The target is the transposase TnpC homeodomain domain-containing protein from Enterobacteriaceae.

Target sequence: MSQKYLIRIAELESQLRQKDQQLSLVEETEAFLRSALARAEEKIEEDEREIEHLRAQIEKLRRMLFGTRSEKLRRLQ

Starting minibinder sequence: SLEALVEGQKRKIAEADITPTQKKIPTALLEKMADKIISANENGDISDRDALIFIETLVAAMQARVEQLANQ

Predicted structure:
């Protein structure tokens, strides 16, 4: 086999290793970023649930403060 | 702005002590993912608040990844 083909094969093998390394860098970095974004999305959803819970508690408290006062005033009549 | 945060992180990648390939590939990924978030916000699919959270998260995660690459 001529030295010309052996040199070309070595060049192609080096290019394949380089591309494989680049692909690993892409895949690892993308997975890292997507994992961080997924956690951020989960935190947003948790916060939205907490806000809804707090809004319900505020509404309940408002009814107790104002509904109770109104009912007490009616009884005194 | 959202674009300013992305541009700032691109500068940090360019200045990092990592190989040219380790700069080029993360920069392209940052641009692609940030463009998706910004487009979703412009389309009304996500709020301004959520878009800011996602961009800040993306930038911080990229900085952490760049530091990993630098410390191999």
């Amino acid at each position: 086999m001529s030295q010309k083909y052996l040199i070309r094969i070595a060049e192609l093998e080096s290019q394949l290793r380089q591309k494989d390394q680049q692909l690993s860098l892409v895949e690892e970095t993308e997975a890292f970023l997507r994992s961080a974004l997924a956690r951020a999305e989960e935190k947003i959803e948790e916060d939205e649930r907490e806000i809804e819970h707090l809004r319900a508690q505020i509404e309940k408290l408002r009814r107790m403060l104002f509904g109770t006062r109104s009912e007490k005033l009616r009884r005194l009549q | 702005s959202l674009e300013a945060l992305v541009e700032g992180q691109k500068r940090k990648i360019a200045e990092a002590d990592i190989t040219p390939t380790q700069k080029k590939i993360p920069t392209a990924l940052l641009e692609k993912m940030a463009d998706k978030i910004i487009s979703a916000n412009e389309n009304g699919d996500i709020s301004d608040r959520d878009a800011l959270i996602f961009i800040e998260t993306l930038v911080a995660a990229m900085q952490a990844r760049v530091e990993q690459l630098a410390n191999q």

All structures and effects of sequence changes described here are computed predictions, not measurements.

## Variant 1: L29I+R65S

In the binder's second helix, L29 rests against target V26 and T29. In its third, R65 forms a salt bridge with target E28, hydrogen-bonds to T29 and lies against T29 and F32. L29I+R65S sharply reduces predicted binding, so the starting sequence remains the working design. No reliable bound arrangement emerges. Serine lacks arginine's reach and charge, a plausible cause, although the altered branching at position 29 may also matter.

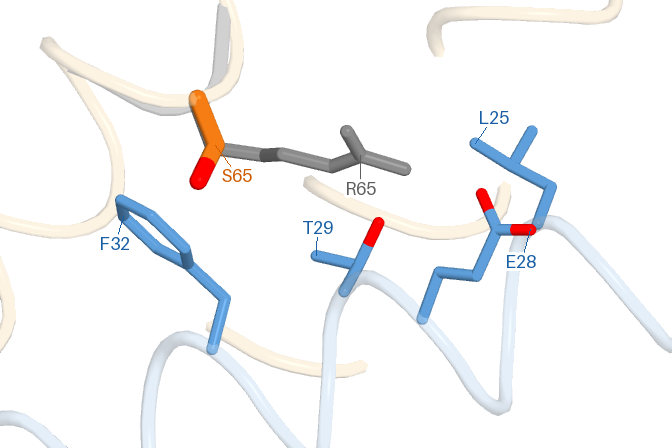
R65S overlaid on the earlier pose near target L25, E28, T29 and F32, with the old side chain gray, the new one orange and target residues blue. The close-ups each come from a single predicted structure, whose polar contacts are dashed; the discussion ignores those that don't recur across predictions.

## Variant 2: T57V+M62Q

Both positions lie in helix 3, where T57 touches target A36, L37 and A40, and M62 touches target T29 and L33. T57V+M62Q is expected to be a much weaker binder and cannot be placed on the target with confidence. Glutamine's polar amide may be poorly suited to the surface of target L33, but the loss of threonine's hydroxyl could contribute too.

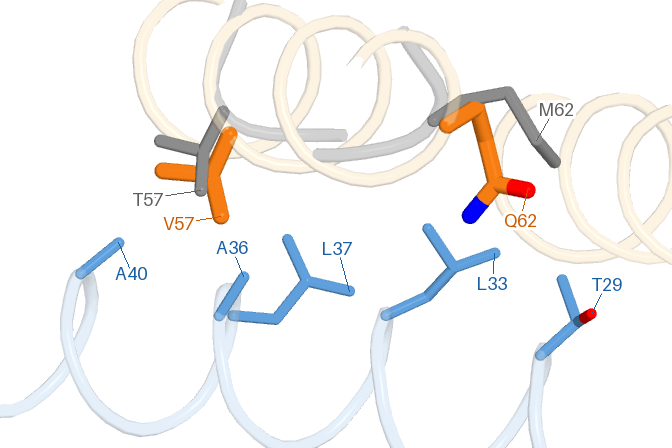
T57V+M62Q overlaid on the earlier pose, with target T29, L33, A36, L37 and A40.

## Variant 3: I53L

Binder I53, in helix 3, sits against target I44. With I53L, predicted binding is essentially unchanged, and the working design keeps isoleucine. Leucine reaches the same target residue, suggesting that either hydrophobic shape serves here.

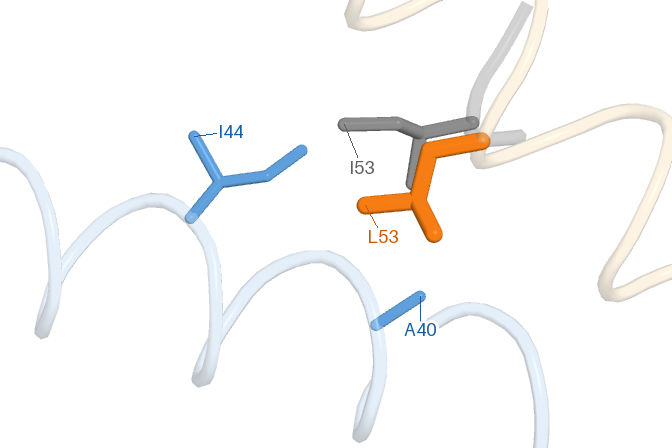
I53L beside target A40 and I44.

## Variant 4: F54Y+R65N

In helix 3, F54 contacts target L37, A40, E41 and I44, while R65 engages target E28, T29 and F32. Predicted binding falls steeply with F54Y+R65N, leaving no trustworthy complex to inspect. Short, neutral asparagine cannot reproduce the salt bridge. Tyrosine also adds a hydroxyl that may be costly to bury, and the two effects cannot be separated.

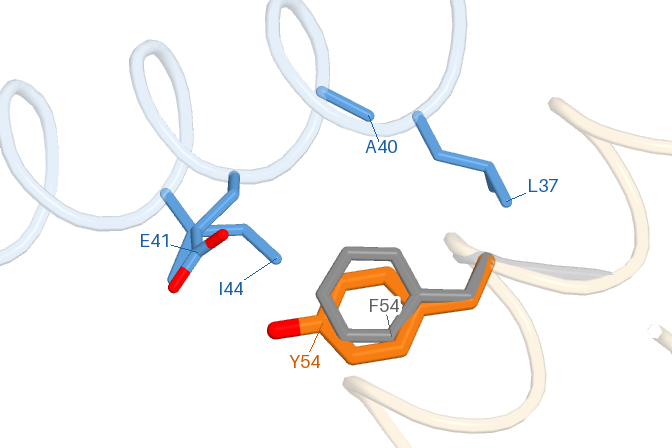
F54Y superimposed on the earlier pose, with target L37, A40, E41 and I44.

## Variant 5: A61S

The methyl group of A61, in helix 3, meets target F32. A61S greatly reduces predicted binding, and the binder's placement becomes uncertain. Since serine adds only an oxygen, this position appears very sensitive. A hydroxyl pressed against a hydrophobic surface may give up water without finding a new hydrogen-bond partner, and serine also favors helices less than alanine does.

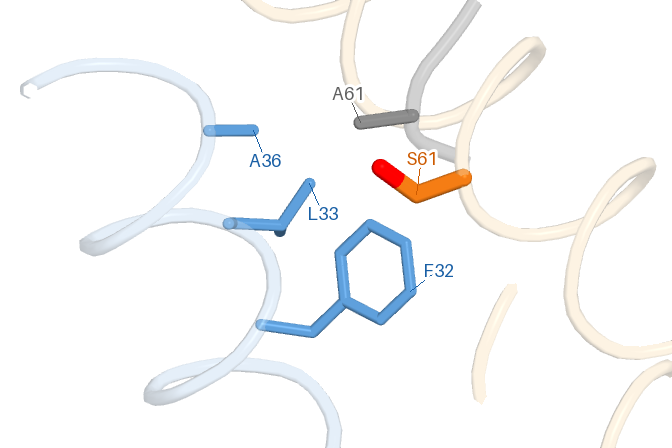
A61S near target F32, L33 and A36.

## Variant 6: R65H+Q68M

R65 and Q68 lie about a turn apart in helix 3 and both touch target F32, with R65 also bonding to target E28 and T29. R65H+Q68M is predicted to bind far more weakly, with no dependable pose. Histidine is shorter than arginine and mostly uncharged at neutral pH, so lost polar contacts are again a likely cause. The methionine's own effect is unknown.

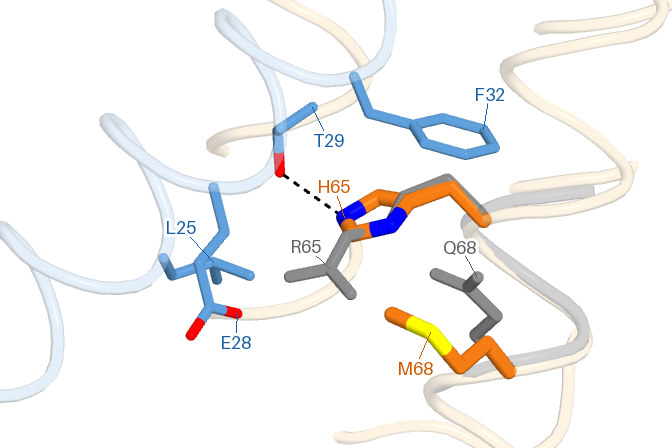
R65H+Q68M with target L25, E28, T29 and F32.

## Variant 7: D50L+T57M

Early in helix 3, D50 touches target I44 and sits near the similarly charged target E48. Binder T57 faces target A36, L37 and A40. D50L+T57M brings a large reduction in predicted binding, and its contacts cannot be assigned. Removing the negative charge should ease repulsion, so suspicion falls on methionine, which may be too long for the space threonine fills. Neither substitution is tested alone.

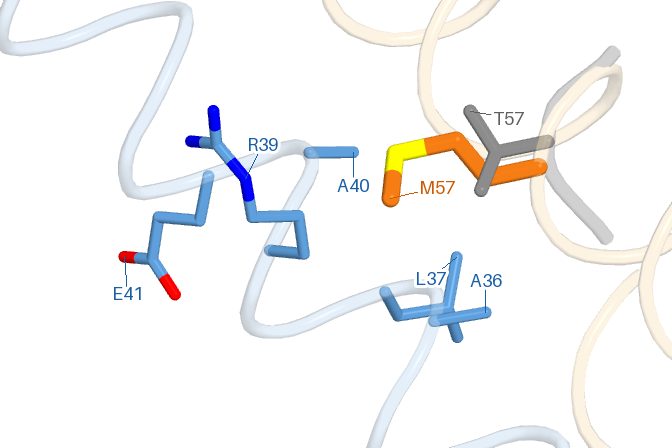
T57M overlaid on the earlier pose, among target A36, L37, R39, A40 and E41.

## Variant 8: M33F

Binder M33, in helix 2, lies against target L33 and R34. M33F improves predicted binding and becomes the working design.

Phenylalanine keeps both contacts and adds target E30 and L37. Its broad, rigid ring probably covers this stretch of helix more fully than flexible methionine does. Neighboring binder K32 also gains a salt bridge with target E30, though it now comes near the positive charge of target R34. Some of the benefit may therefore arise beyond the substituted side chain.

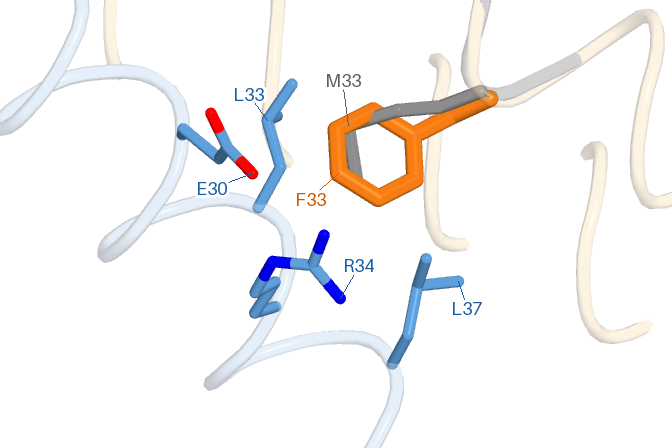
M33F with target E30, L33, R34 and L37.

## Variant 9: Q22M+D50N

The binder's Q22, in helix 2, only grazes target L25, while its D50 lies against target I44 and near E48. Q22M+D50N is expected to be a far weaker binder than the new working design, and no convincing complex is obtained. The old contacts do not explain this: one is marginal, and asparagine keeps aspartate's size while removing a seemingly unfavorable charge.

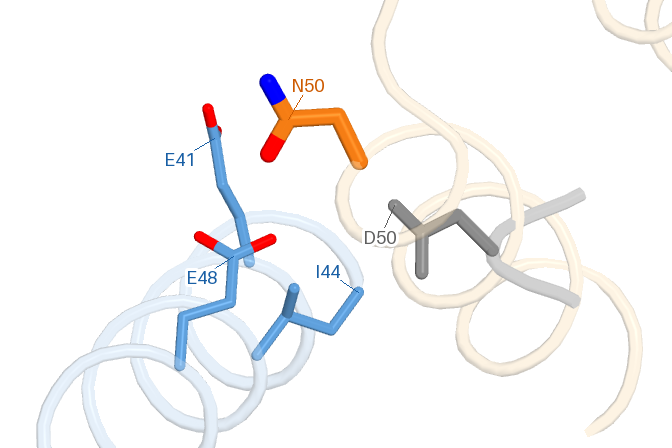
D50N superimposed on the earlier pose, with target E41, I44 and E48.

## Variant 10: I37V+L58D

I37 in helix 2 now makes only slight contact with target L37, whereas L58 in helix 3 nestles against target L33 and L37. After I37V+L58D, predicted binding is severely reduced and the pose is unresolved. Aspartate is the likelier culprit, since burying a charge against leucines is costly, but a contribution from valine cannot be excluded.

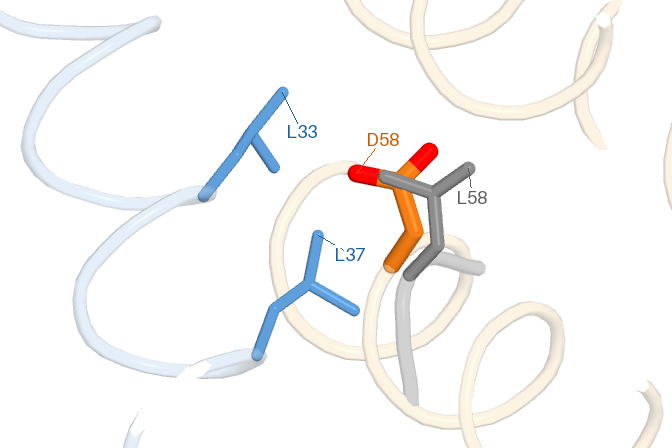
L58D overlaid on the earlier pose beside target L33 and L37.

## Variant 11: Q9M+T19S

Neither Q9 in the binder's first helix nor T19 in the following loop touches the target consistently. Q9M+T19S leaves predicted binding about the same and is not carried forward. The new residues also lack persistent contacts, which probably accounts for the neutral result.

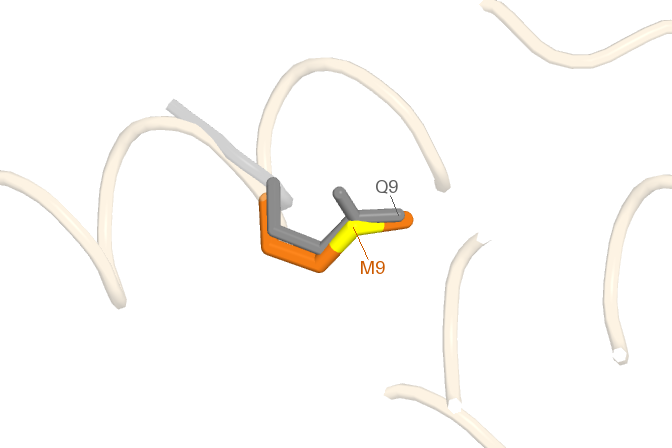
Q9M, with no target residue close enough to show.

## Variant 12: I37Y+M62V

Binder I37 brushes target L37 from helix 2, and M62 meets target T29 and L33 from helix 3. Much weaker binding is predicted for I37Y+M62V, without a reliable placement. Both variants that replace M62 fare badly, consistent with a need for its long, nonpolar side chain. Each carries another substitution, however, and here the bulky tyrosine could cause crowding.

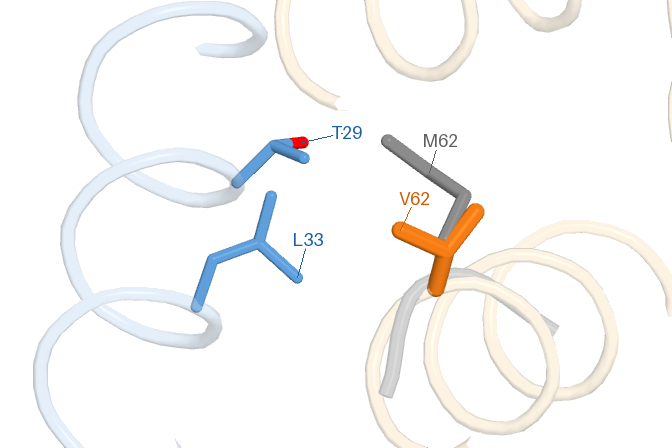
M62V beside target T29 and L33.

## Variant 13: F54L+A64E

Along helix 3, F54 spans target L37, A40, E41 and I44, and A64 touches target F32. F54L+A64E is expected to be a stronger binder, and both substitutions join M33F in the working design.

L54 retains target L37 and I44 but gives up A40 and E41, while E64 still lies against target F32 and forms no salt bridge to the target. These contacts offer no clear reason for the gain. Leucine may let the helices settle together more comfortably, but either substitution could be responsible.

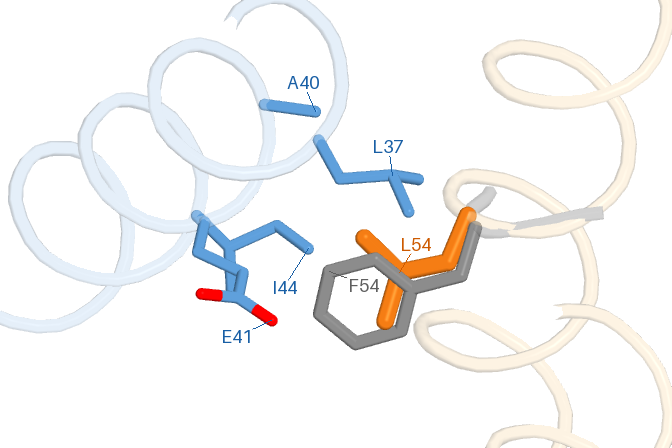
F54L with target L37, A40, E41 and I44.

## Variant 14: L29K+E64K

In the working design, L29 of helix 2 contacts target T29 and E30, and E64 of helix 3 contacts target F32. L29K+E64K reduces predicted binding substantially, and no well-defined complex remains. Lysine at 29 might seem a match for target E30, but the cost of partly burying it may outweigh that attraction. The charge reversal at 64, next to binder R65, is another possible cause.

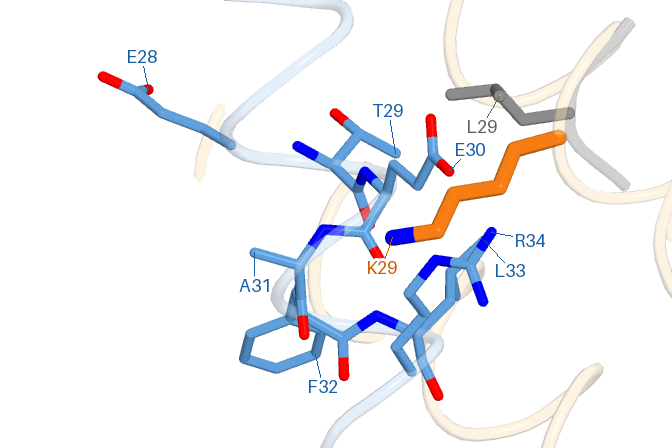
L29K overlaid on the earlier pose, along target residues E28 through R34.

## Variant 15: D48A+D50K

Near the start of helix 3, D48 has no lasting target contact, while D50 touches target I44 close to target E48. Predicted binding is improved by D48A+D50K, and the working design takes on both.

K50 preserves the contact with I44, and the pairing of negative charges with E48 disappears. Binder A48 still has no consistent contact. A positive residue plausibly suits this acidic stretch of the target, though alanine could also help by stabilizing the binder's helix. Removing the charge of D50 is no guarantee, since the variants containing D50L and D50N did poorly.

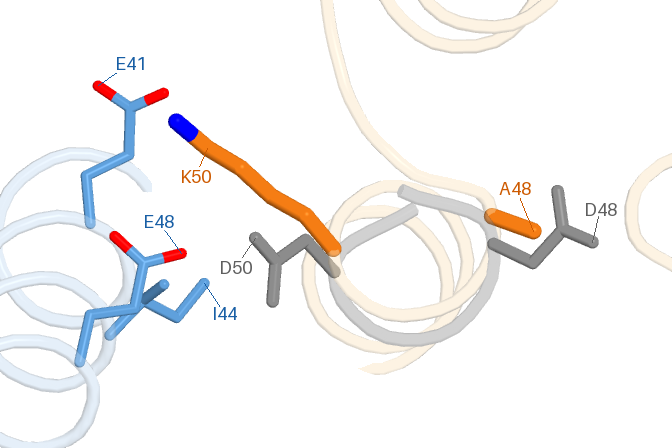
D48A+D50K with target E41, I44 and E48.

## Variant 16: I25V+A61V

I25 in helix 2 rests on target Q22, L25 and V26, and A61 in helix 3 faces target F32. I25V+A61V is expected to be a much weaker binder, with too uncertain a pose to read contacts from. Shortening residue 25 may leave a gap, while enlarging residue 61 may push the helices apart. The latter would fit the sensitivity seen with A61S.

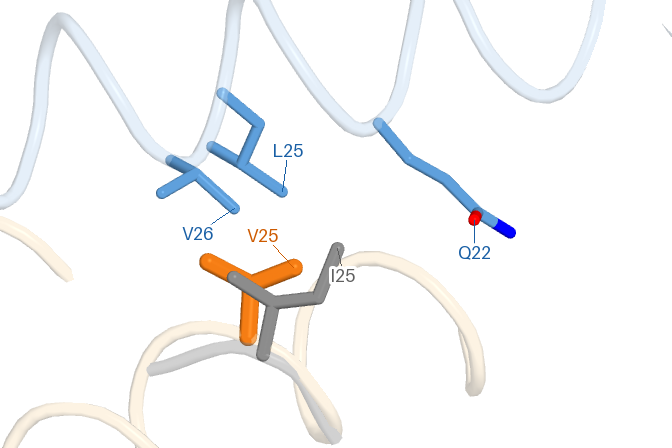
I25V beside target Q22, L25 and V26.

## Variant 17: R65Y

R65Y changes only the helix 3 arginine that bonds to target E28 and T29 and leans on F32. Predicted binding drops sharply, and no credible bound arrangement is found. Tyrosine could in principle pack against F32, but it cannot supply a positive charge. This isolates the importance of R65 and suggests that its loss also hurt the serine, asparagine and histidine variants.

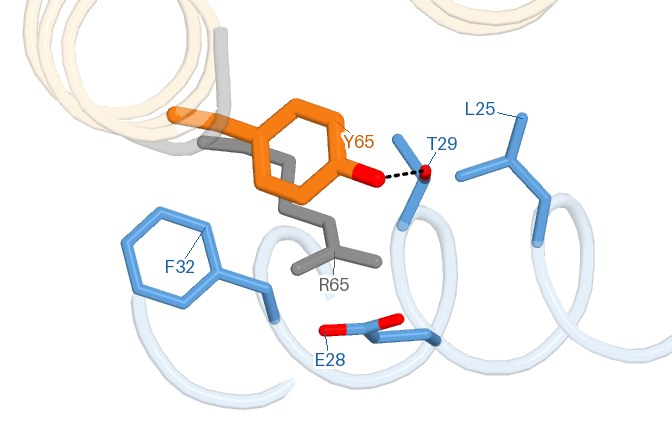
R65Y with target L25, E28, T29 and F32.

## Variant 18: D45E

D45 lies in the loop before the binder's third helix and makes no regular contact with the target. With D45E, predicted binding is effectively unchanged, so aspartate stays. Glutamate likewise finds no stable partner, as might be expected of a conservative change outside the interface.

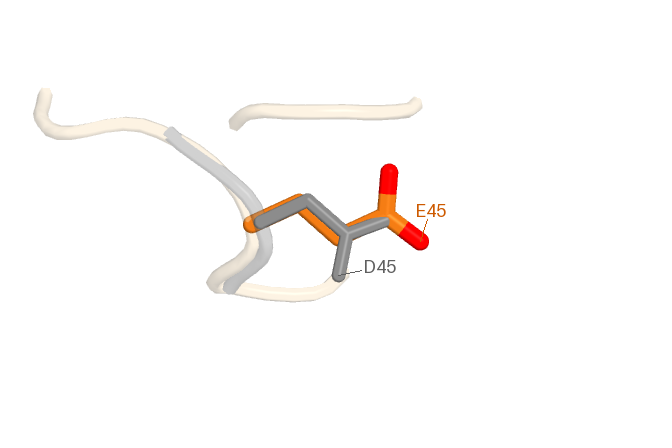
D45E, with no target residue near enough to be drawn.

## The resulting design

The best design is variant 15, which carries M33F+D48A+D50K+F54L+A64E relative to the start. Its predicted binding is greatly improved over the starting design, and its interface is modelled with moderate confidence.

Final sequence: SLEALVEGQKRKIAEADITPTQKKIPTALLEKFADKIISANENGDISARKALILIETLVAAMQERVEQLANQ

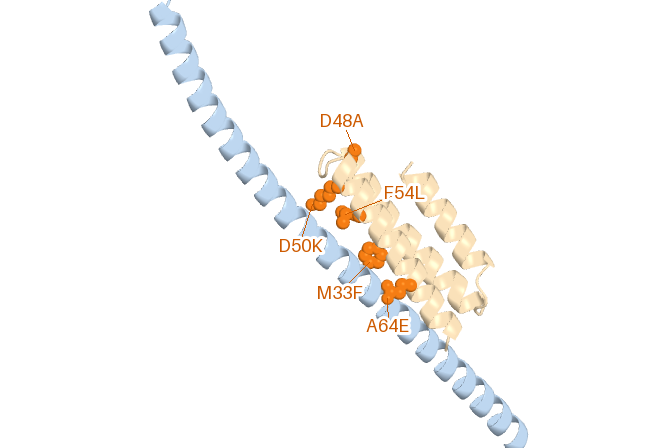
The final complex, with the target pale blue, the binder pale orange and side chains that differ from the start as orange spheres.

## What this target wants from a binder

The predictions favor a largely hydrophobic face, built from binder helices 2 and 3, running along the helical target from Q22 to I44. On helix 2, I25 and L29 supply aliphatic packing, and an aromatic ring at 33, reaching target E30, L33, R34 and L37, is the one improvement traced to a single substitution. On helix 3, the favored pattern is isoleucine or leucine at 53, leucine at 54 and 58, compact threonine at 57 and methionine at 62. Apart from position 53, those preferences rest on paired substitutions.

The clearest requirements lie around target F32. Binder position 61 favors a small, nonpolar alanine, and position 65 favors arginine, which combines packing on F32 with bonds to target E28 and T29. Glutamate at 64 is favored together with L54, and lysine at 50, near the target's acidic E48, together with binder A48.

The predictions argue against replacing R65, adding polarity or bulk at 61, and, less directly, placing charged or polar side chains at 29, 58 or 62. The changes tried in helix 1 and the loops offer no predicted gain.